Researcher: How does the starting minibinder sit on its target, the head-to-tail stopper from Actinomycetes?

Target: MRIDSPLPFHGNVVWLTREQGGRDTGPPPTPPDQDYAATGFVPPANATTGLASIVLRVQDRKAWRSPADAAWLVADNVPPHRVTDGDVIVLTEGRREVGYFHVEFVDPVV

Starting binder: MRSEKELEDLTRAFIDQVKEDIANATTPAEAELIKQMIVNFLEDNADDYSGSEIVELAKVAQKAIDALQ

The two are predicted to dock like this:
Amino acid sequence: MRIDSPLPFHGNVVWLTREQGGRDTGPPPTPPDQDYAATGFVPPANATTGLASIVLRVQDRKAWRSPADAAWLVADNVPPHRVTDGDVIVLTEGRREVGYFHVEFVDPVV
Amino acid sequence: MRSEKELEDLTRAFIDQVKEDIANATTPAEAELIKQMIVNFLEDNADDYSGSEIVELAKVAQKAIDALQ
């Protein structure tokens, strides 16, 4: 089941290997009928100062790097969760950093 | 290498974020995504924790997800 809301963050996800602290098997085995869901933060914020839940619609779920669209699940796009063009969102699963979402552009606010 | 304190803080931040998500979720699609996050967390972190916090989170999340469906 996928959310109906727009996914305004557009870019690429890059998954971390186990040696980098990420998942052993590489990209998450997201069910075909779902988007990927995790937590994340935008530096210079960190996991304790700016964590929010994020949804990623990943184009190639088996690739270590893939185009993806993303949105915060609940948070608004304001500090400490502000996302702008060129930002990197650090993706986390609990205490593990599992990947990076490199934001190429964010849809304009109407 | 992160200290035990840092790892506890990261886990607490995740748990707090999940509780906030549950409180704000309004659709079945959101509930399924929150469930996915919890399952992934439990699978990735269960061996690192003997924590009652993980068990409590799973119970609270399951109750809230059931209420949304």

Modeller: The structures and binding effects are computed, not measured, and may be mistaken. I will mark target residues as such; all others are the binder's. On helix 1, Leu7 and Leu10 lean against target Arg95, Phe14 covers target Thr39 and Gly94, and Asp21 hydrogen-bonds to target Ser53. On helix 2, Leu33 and Met37 rest on the strands around target Ala37. In the following loop, Asp48 forms a salt bridge with target Arg95. This design is our first reference.

Researcher: What do Asn24 to Ser and Leu33 to Phe do?

Modeller: They give a predicted loss. Ser24, on helix 1, nearly lets go of target Val74. Phe33 keeps leucine's partners and reaches others, including target Met1, Ile3 and Leu73, but Ala29 and Gln36 lose contacts. The ring may displace its neighbors, though either substitution could be responsible.

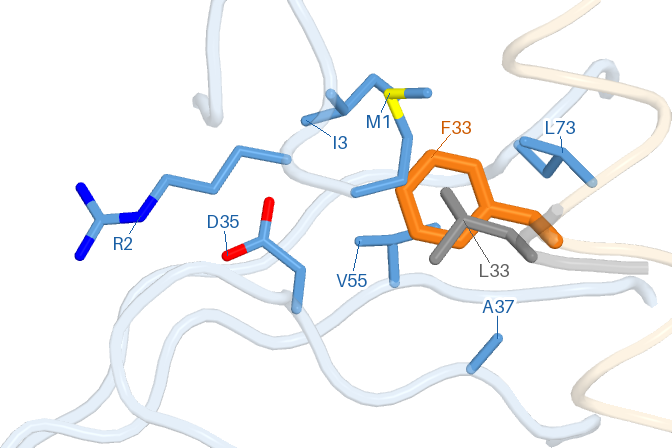
Leu33 to Phe, with the old side chain gray, the new one orange, and target residues including Met1, Ile3, Ala37 and Val55 blue. Throughout, dashed lines are the polar contacts of just the one model drawn; the text follows the consensus of the predictions, so the two can differ.

Researcher: And Asn45 to Phe, in the loop after helix 2?

Modeller: Computed binding is about the same. The ring lies against target Glu93 and Arg96, perhaps compensating for asparagine's lost hydrogen bond to the target Glu93 backbone. The reference stays.

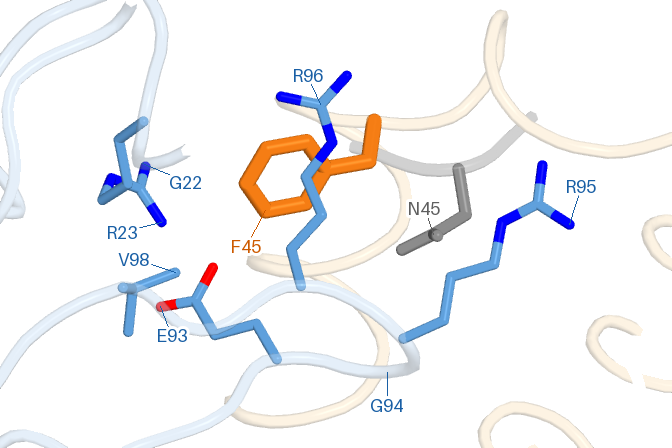
Asn45 to Phe near target Glu93, Arg95 and Arg96.

Researcher: What about Glu30 to Gln with Asn40 to Gln, both on helix 2?

Modeller: The pair is computed to be favorable and becomes the reference. Where Glu30 only grazes target Leu73, Gln30 hydrogen-bonds to its backbone and nestles against it and target Val74. An amide can donate to a backbone carbonyl, which a carboxylate cannot. Gln40 stays peripheral, so Gln30 is the likelier contributor, though it is not isolated.

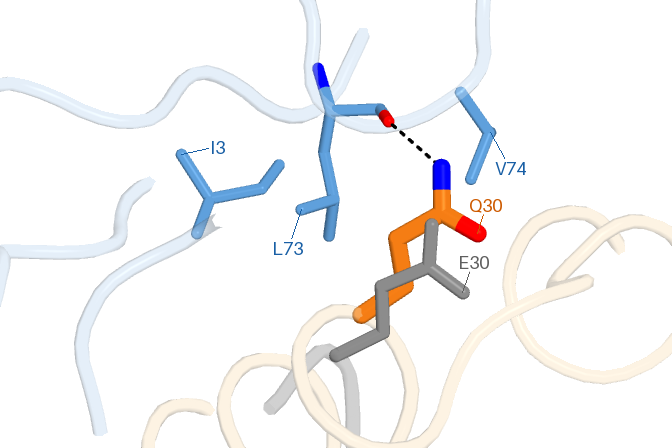
Glu30 to Gln near target Ile3, Leu73 and Val74.

Researcher: On helix 1, Glu8 to Arg, Asp16 to Ser and Gln17 to Asn?

Modeller: Computed binding goes down. Asn17 trades contact with target Leu51 for hydrogen bonds to target Ser53. Positions 8 and 16 have no lasting target contact, but Arg2 loses its salt bridge to target Glu97. The cause is unresolved.

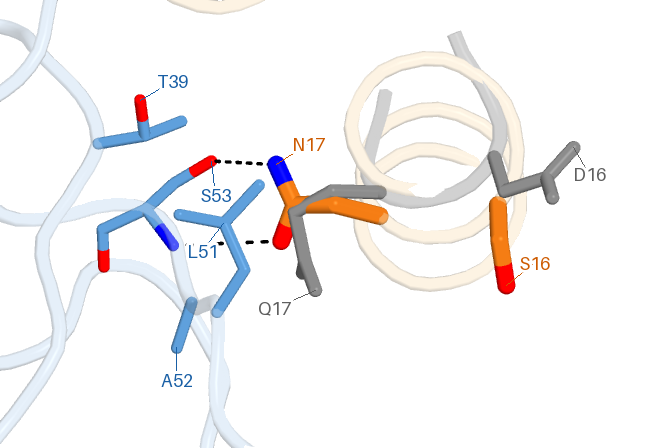
Gln17 to Asn and Asp16 to Ser, with target Leu51, Ala52 and Ser53.

Researcher: Arg2 to Tyr near the N-terminus, with Phe14 to Ser and Gln30 to Trp?

Modeller: A large predicted loss, and the binder cannot be placed reliably. Plausibly, removing the Phe14 ring, the Gln30 amide and the Arg2 charge strips away too much support at once.

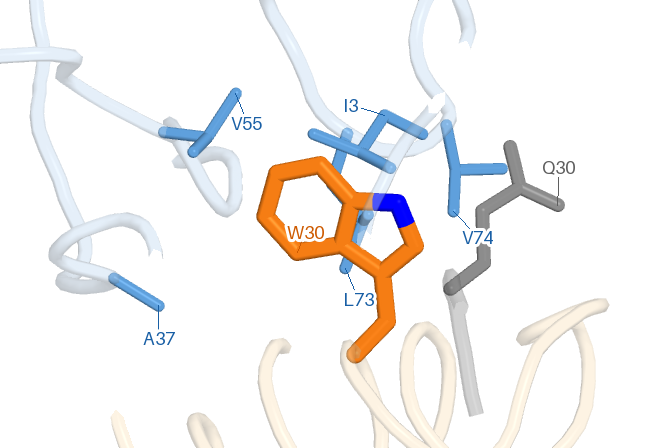
Gln30 to Trp, with target Ile3, Leu73 and Val74.

Researcher: How does Asp44 to Ser fare, on helix 2?

Modeller: It is computed to be unfavorable. Serine removes a negative charge near target Glu93, which ought to help, but makes little contact itself, and Asp21 parts from target Val74. The contacts do not clearly explain this.

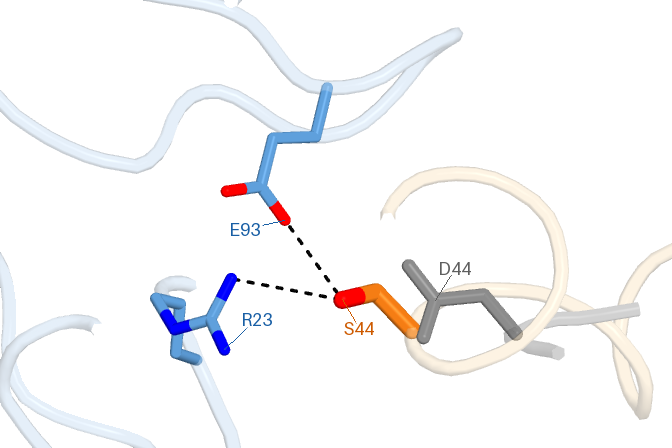
Asp44 to Ser near target Arg23 and Glu93.

Researcher: And Ala46 to Pro, in the loop?

Modeller: Computed binding goes up, and Pro46 joins the reference. Neither residue holds a target contact, although Leu33 gains target Ile3 while Asp21 leaves target Val74. Proline restricts the backbone and may steady the loop.

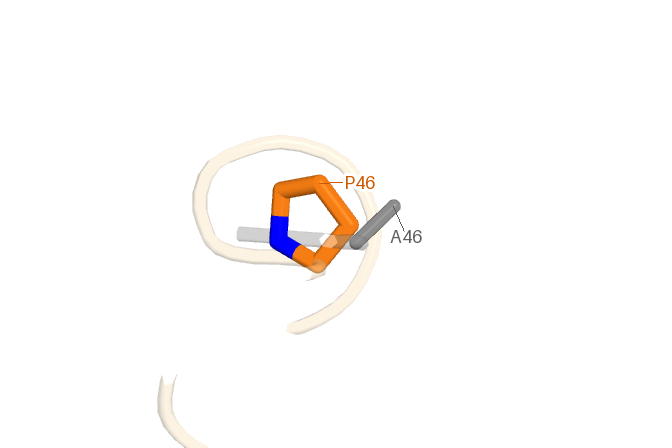
Ala46 to Pro, with no target residue close enough to draw.

Researcher: Ala13 to Lys on helix 1, with Gln36 to Leu on helix 2?

Modeller: That mutant is a predicted loss. Lys13 adds a hydrogen bond to the target Thr48 backbone and Leu36 settles against target Gln34, but Leu33 loses target Ile3. The new contacts may be worth less than that nonpolar one.

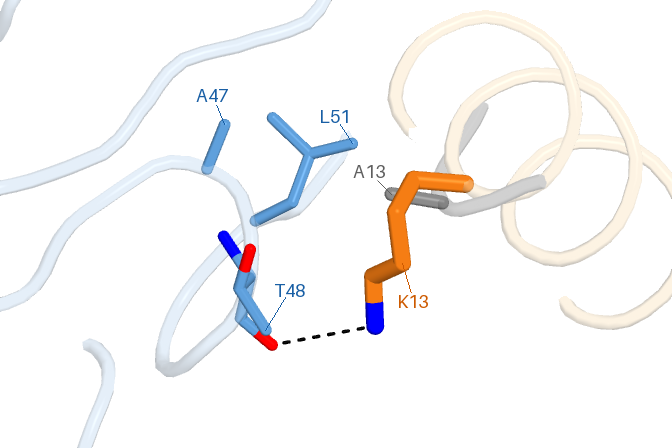
Ala13 to Lys near target Ala47, Thr48 and Leu51.

Researcher: Ala25 to Val between helices 1 and 2, plus Glu32 to Asp and Gln36 to Met?

Modeller: Together they are computed to be unfavorable. The shorter Asp32 hardly reaches target Met1, Val25 loses a faint contact with target Val74, and Met36 stays as marginal as glutamine. The interface edge seems to loosen.

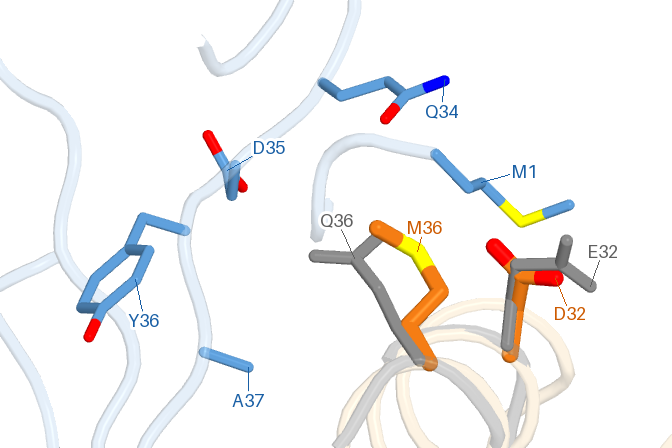
Gln36 to Met and Glu32 to Asp near target Met1, Gln34 and Asp35.

Researcher: What happens with Asp21 to Tyr and Gln40 to Glu?

Modeller: Computed binding drops sharply, leaving no trustworthy pose. Tyrosine may not fit where aspartate bonds to target Ser53, and Glu40 could repel target Glu93.

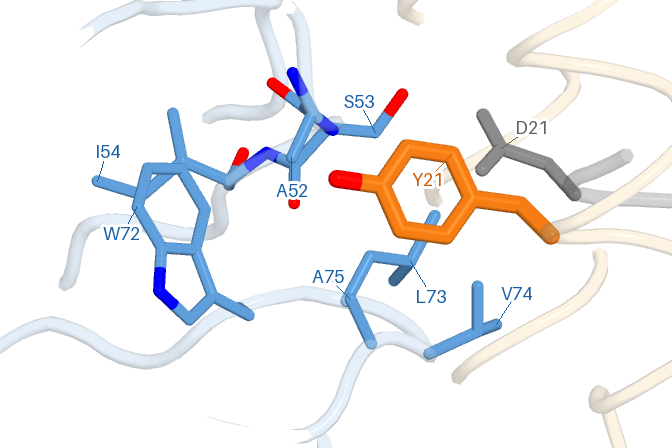
Asp21 to Tyr, laid onto the earlier design's pose, near target Ser53, Leu73 and Val74.

Researcher: Leu7 to Gln and Asp9 to Met on helix 1, with Asp44 to Ile?

Modeller: They are computed to be strongly unfavorable. Gln7 hydrogen-bonds to target Arg95, Met9 meets target Thr48, and Ile44 lies against target Glu93 and Arg96. Meanwhile, Ala13 loses target Thr48 and Leu33 loses target Ile3. Covering charged groups with isoleucine may be costly, but the size of the drop is unexplained.

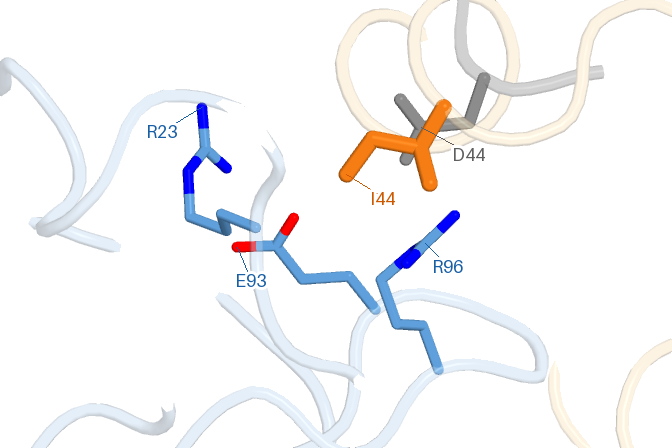
Asp44 to Ile near target Arg23, Glu93 and Arg96.

Researcher: And Phe41 to Leu, on helix 2?

Modeller: Essentially no predicted change, so Phe41 stays. Leucine still covers target Gly94 and adds target Glu93, with mixed shifts elsewhere. An aromatic ring seems dispensable here.

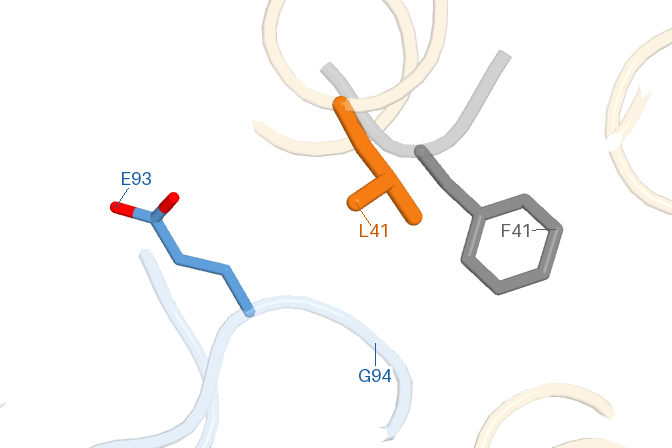
Phe41 to Leu near target Glu93 and Gly94.

Researcher: Leu10 to Gln with Met37 to Leu?

Modeller: Computed binding falls. Gln10 keeps target Arg95 and adds target Ala47, but branched Leu37 lacks methionine's reach to target Ser53. Ala13, Phe14 and Gln17 also shed contacts, suggesting a poorer central fit despite gains elsewhere.

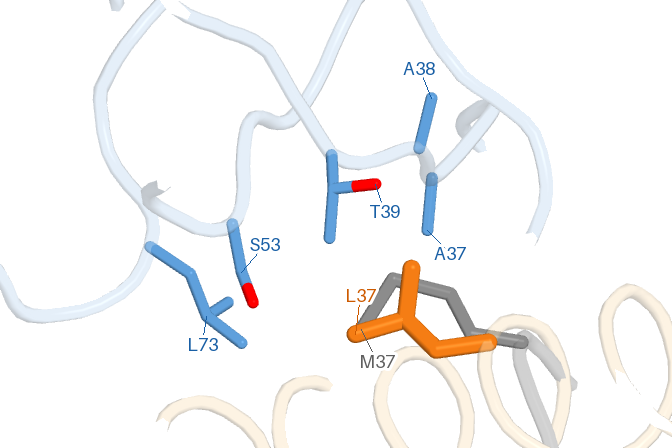
Met37 to Leu near target Ala37, Ala38 and Ser53.

Researcher: Arg2 to Leu, Gln17 to Asn and, on helix 2, Ile34 to Val?

Modeller: A predicted gain, and all three enter the reference. Asn17 gives up target Leu51 but hydrogen-bonds to target Ser53 and Asn77. That network may outweigh Leu2 losing arginine's bonds to target Arg95 and Glu97, and Val34 receding from target Leu73. Asn17 also appears in an earlier unfavorable mutant, without the bonds to target Asn77, so context seems to matter.

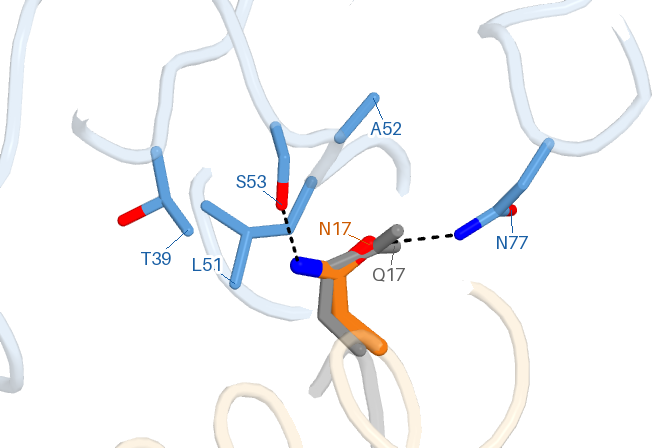
Gln17 to Asn near target Ala52, Ser53 and Asn77.

Researcher: Asp9 to Glu and Glu20 to Lys on helix 1, with Ile65 to Val on helix 3?

Modeller: Computed binding holds about level, and the reference is unchanged. Position 9 still skims target Thr48, position 20 touches target Asn77 with either charge, and position 65 stays off the interface.

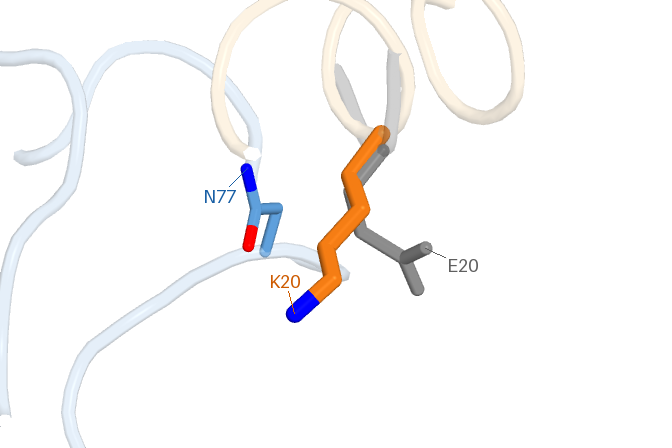
Glu20 to Lys beside target Asn77.

Researcher: Leu7 to Ile and Glu20 to Lys, with Ser52 to Ala on helix 3?

Modeller: This mutant is computed to be favorable and becomes the reference. The contacts do not show why: positions 7 and 20 keep target Arg95 and Asn77 respectively, and position 52 has no steady partner. Isoleucine may fit more snugly, or alanine may stabilize its helix.

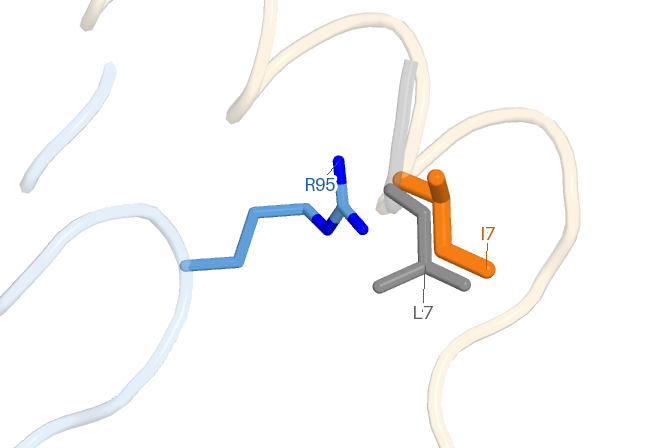
Leu7 to Ile beside target Arg95.

Researcher: Leu10 to Phe, Asp21 to Gly and Asn45 to His?

Modeller: The predicted loss is large. Phe10 adds target Ala47 and Gly94, and His45 engages target Arg95 more fully, but Gly21 forfeits aspartate's hydrogen bonds to target Ser53 and Asn77. Glycine also tends to weaken helices, making it the main suspect.

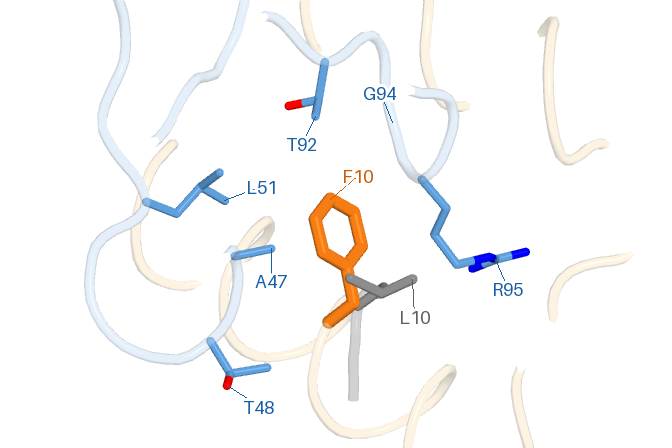
Leu10 to Phe near target Ala47, Gly94 and Arg95.

Researcher: And Asp9 to Ile with Asp48 to Ser?

Modeller: Computed binding goes down. Position 9 still only brushes target Thr48, whereas Ser48 gives up the salt bridge to target Arg95, the likelier cause.

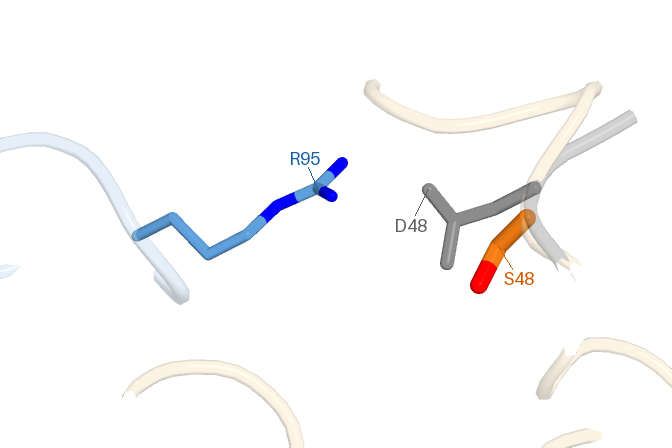
Asp48 to Ser near target Arg95.

Researcher: Which design is best overall?

Modeller: The reference carrying Leu2, Ile7, Asn17, Lys20, Gln30, Val34, Gln40, Pro46 and Ala52. Its predicted binding is far better than the start's, and its interface is modelled with confidence.

Final binder: MLSEKEIEDLTRAFIDNVKKDIANATTPAQAELVKQMIVQFLEDNPDDYSGAEIVELAKVAQKAIDALQ

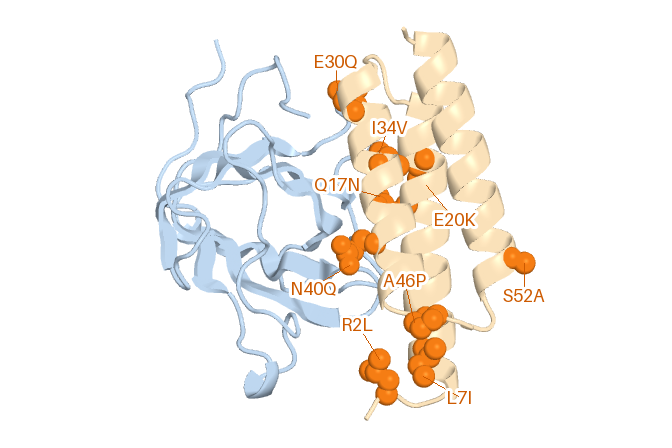
The final complex, with the target pale blue, the binder pale orange and side chains that differ from the start as orange spheres.

Researcher: What does this target want from a binder?

Modeller: The predictions favor surrounding target Arg95 with aliphatic side chains at 7 and 10, hydrogen-bonding ones at 11 and 45, and a carboxylate at 48. They favor short polar Asn17 and Asp21 facing target Ser53 and Asn77, and an amide at 30 for the target Leu73 backbone. Nonpolar residues suit the rest: Phe14 and either Phe or Leu at 41 over target Gly94, Leu33 and Met37 on the strands, and Pro46 in the loop.

They disfavor mutants that put glycine or a bulky ring at 21, shrink Phe14, remove the acid at 44 or 48, or put aromatics at 30 or 33. Most of those substitutions come with others, so individual blame is an inference. Extra contacts at the expense of established ones often bring no predicted gain.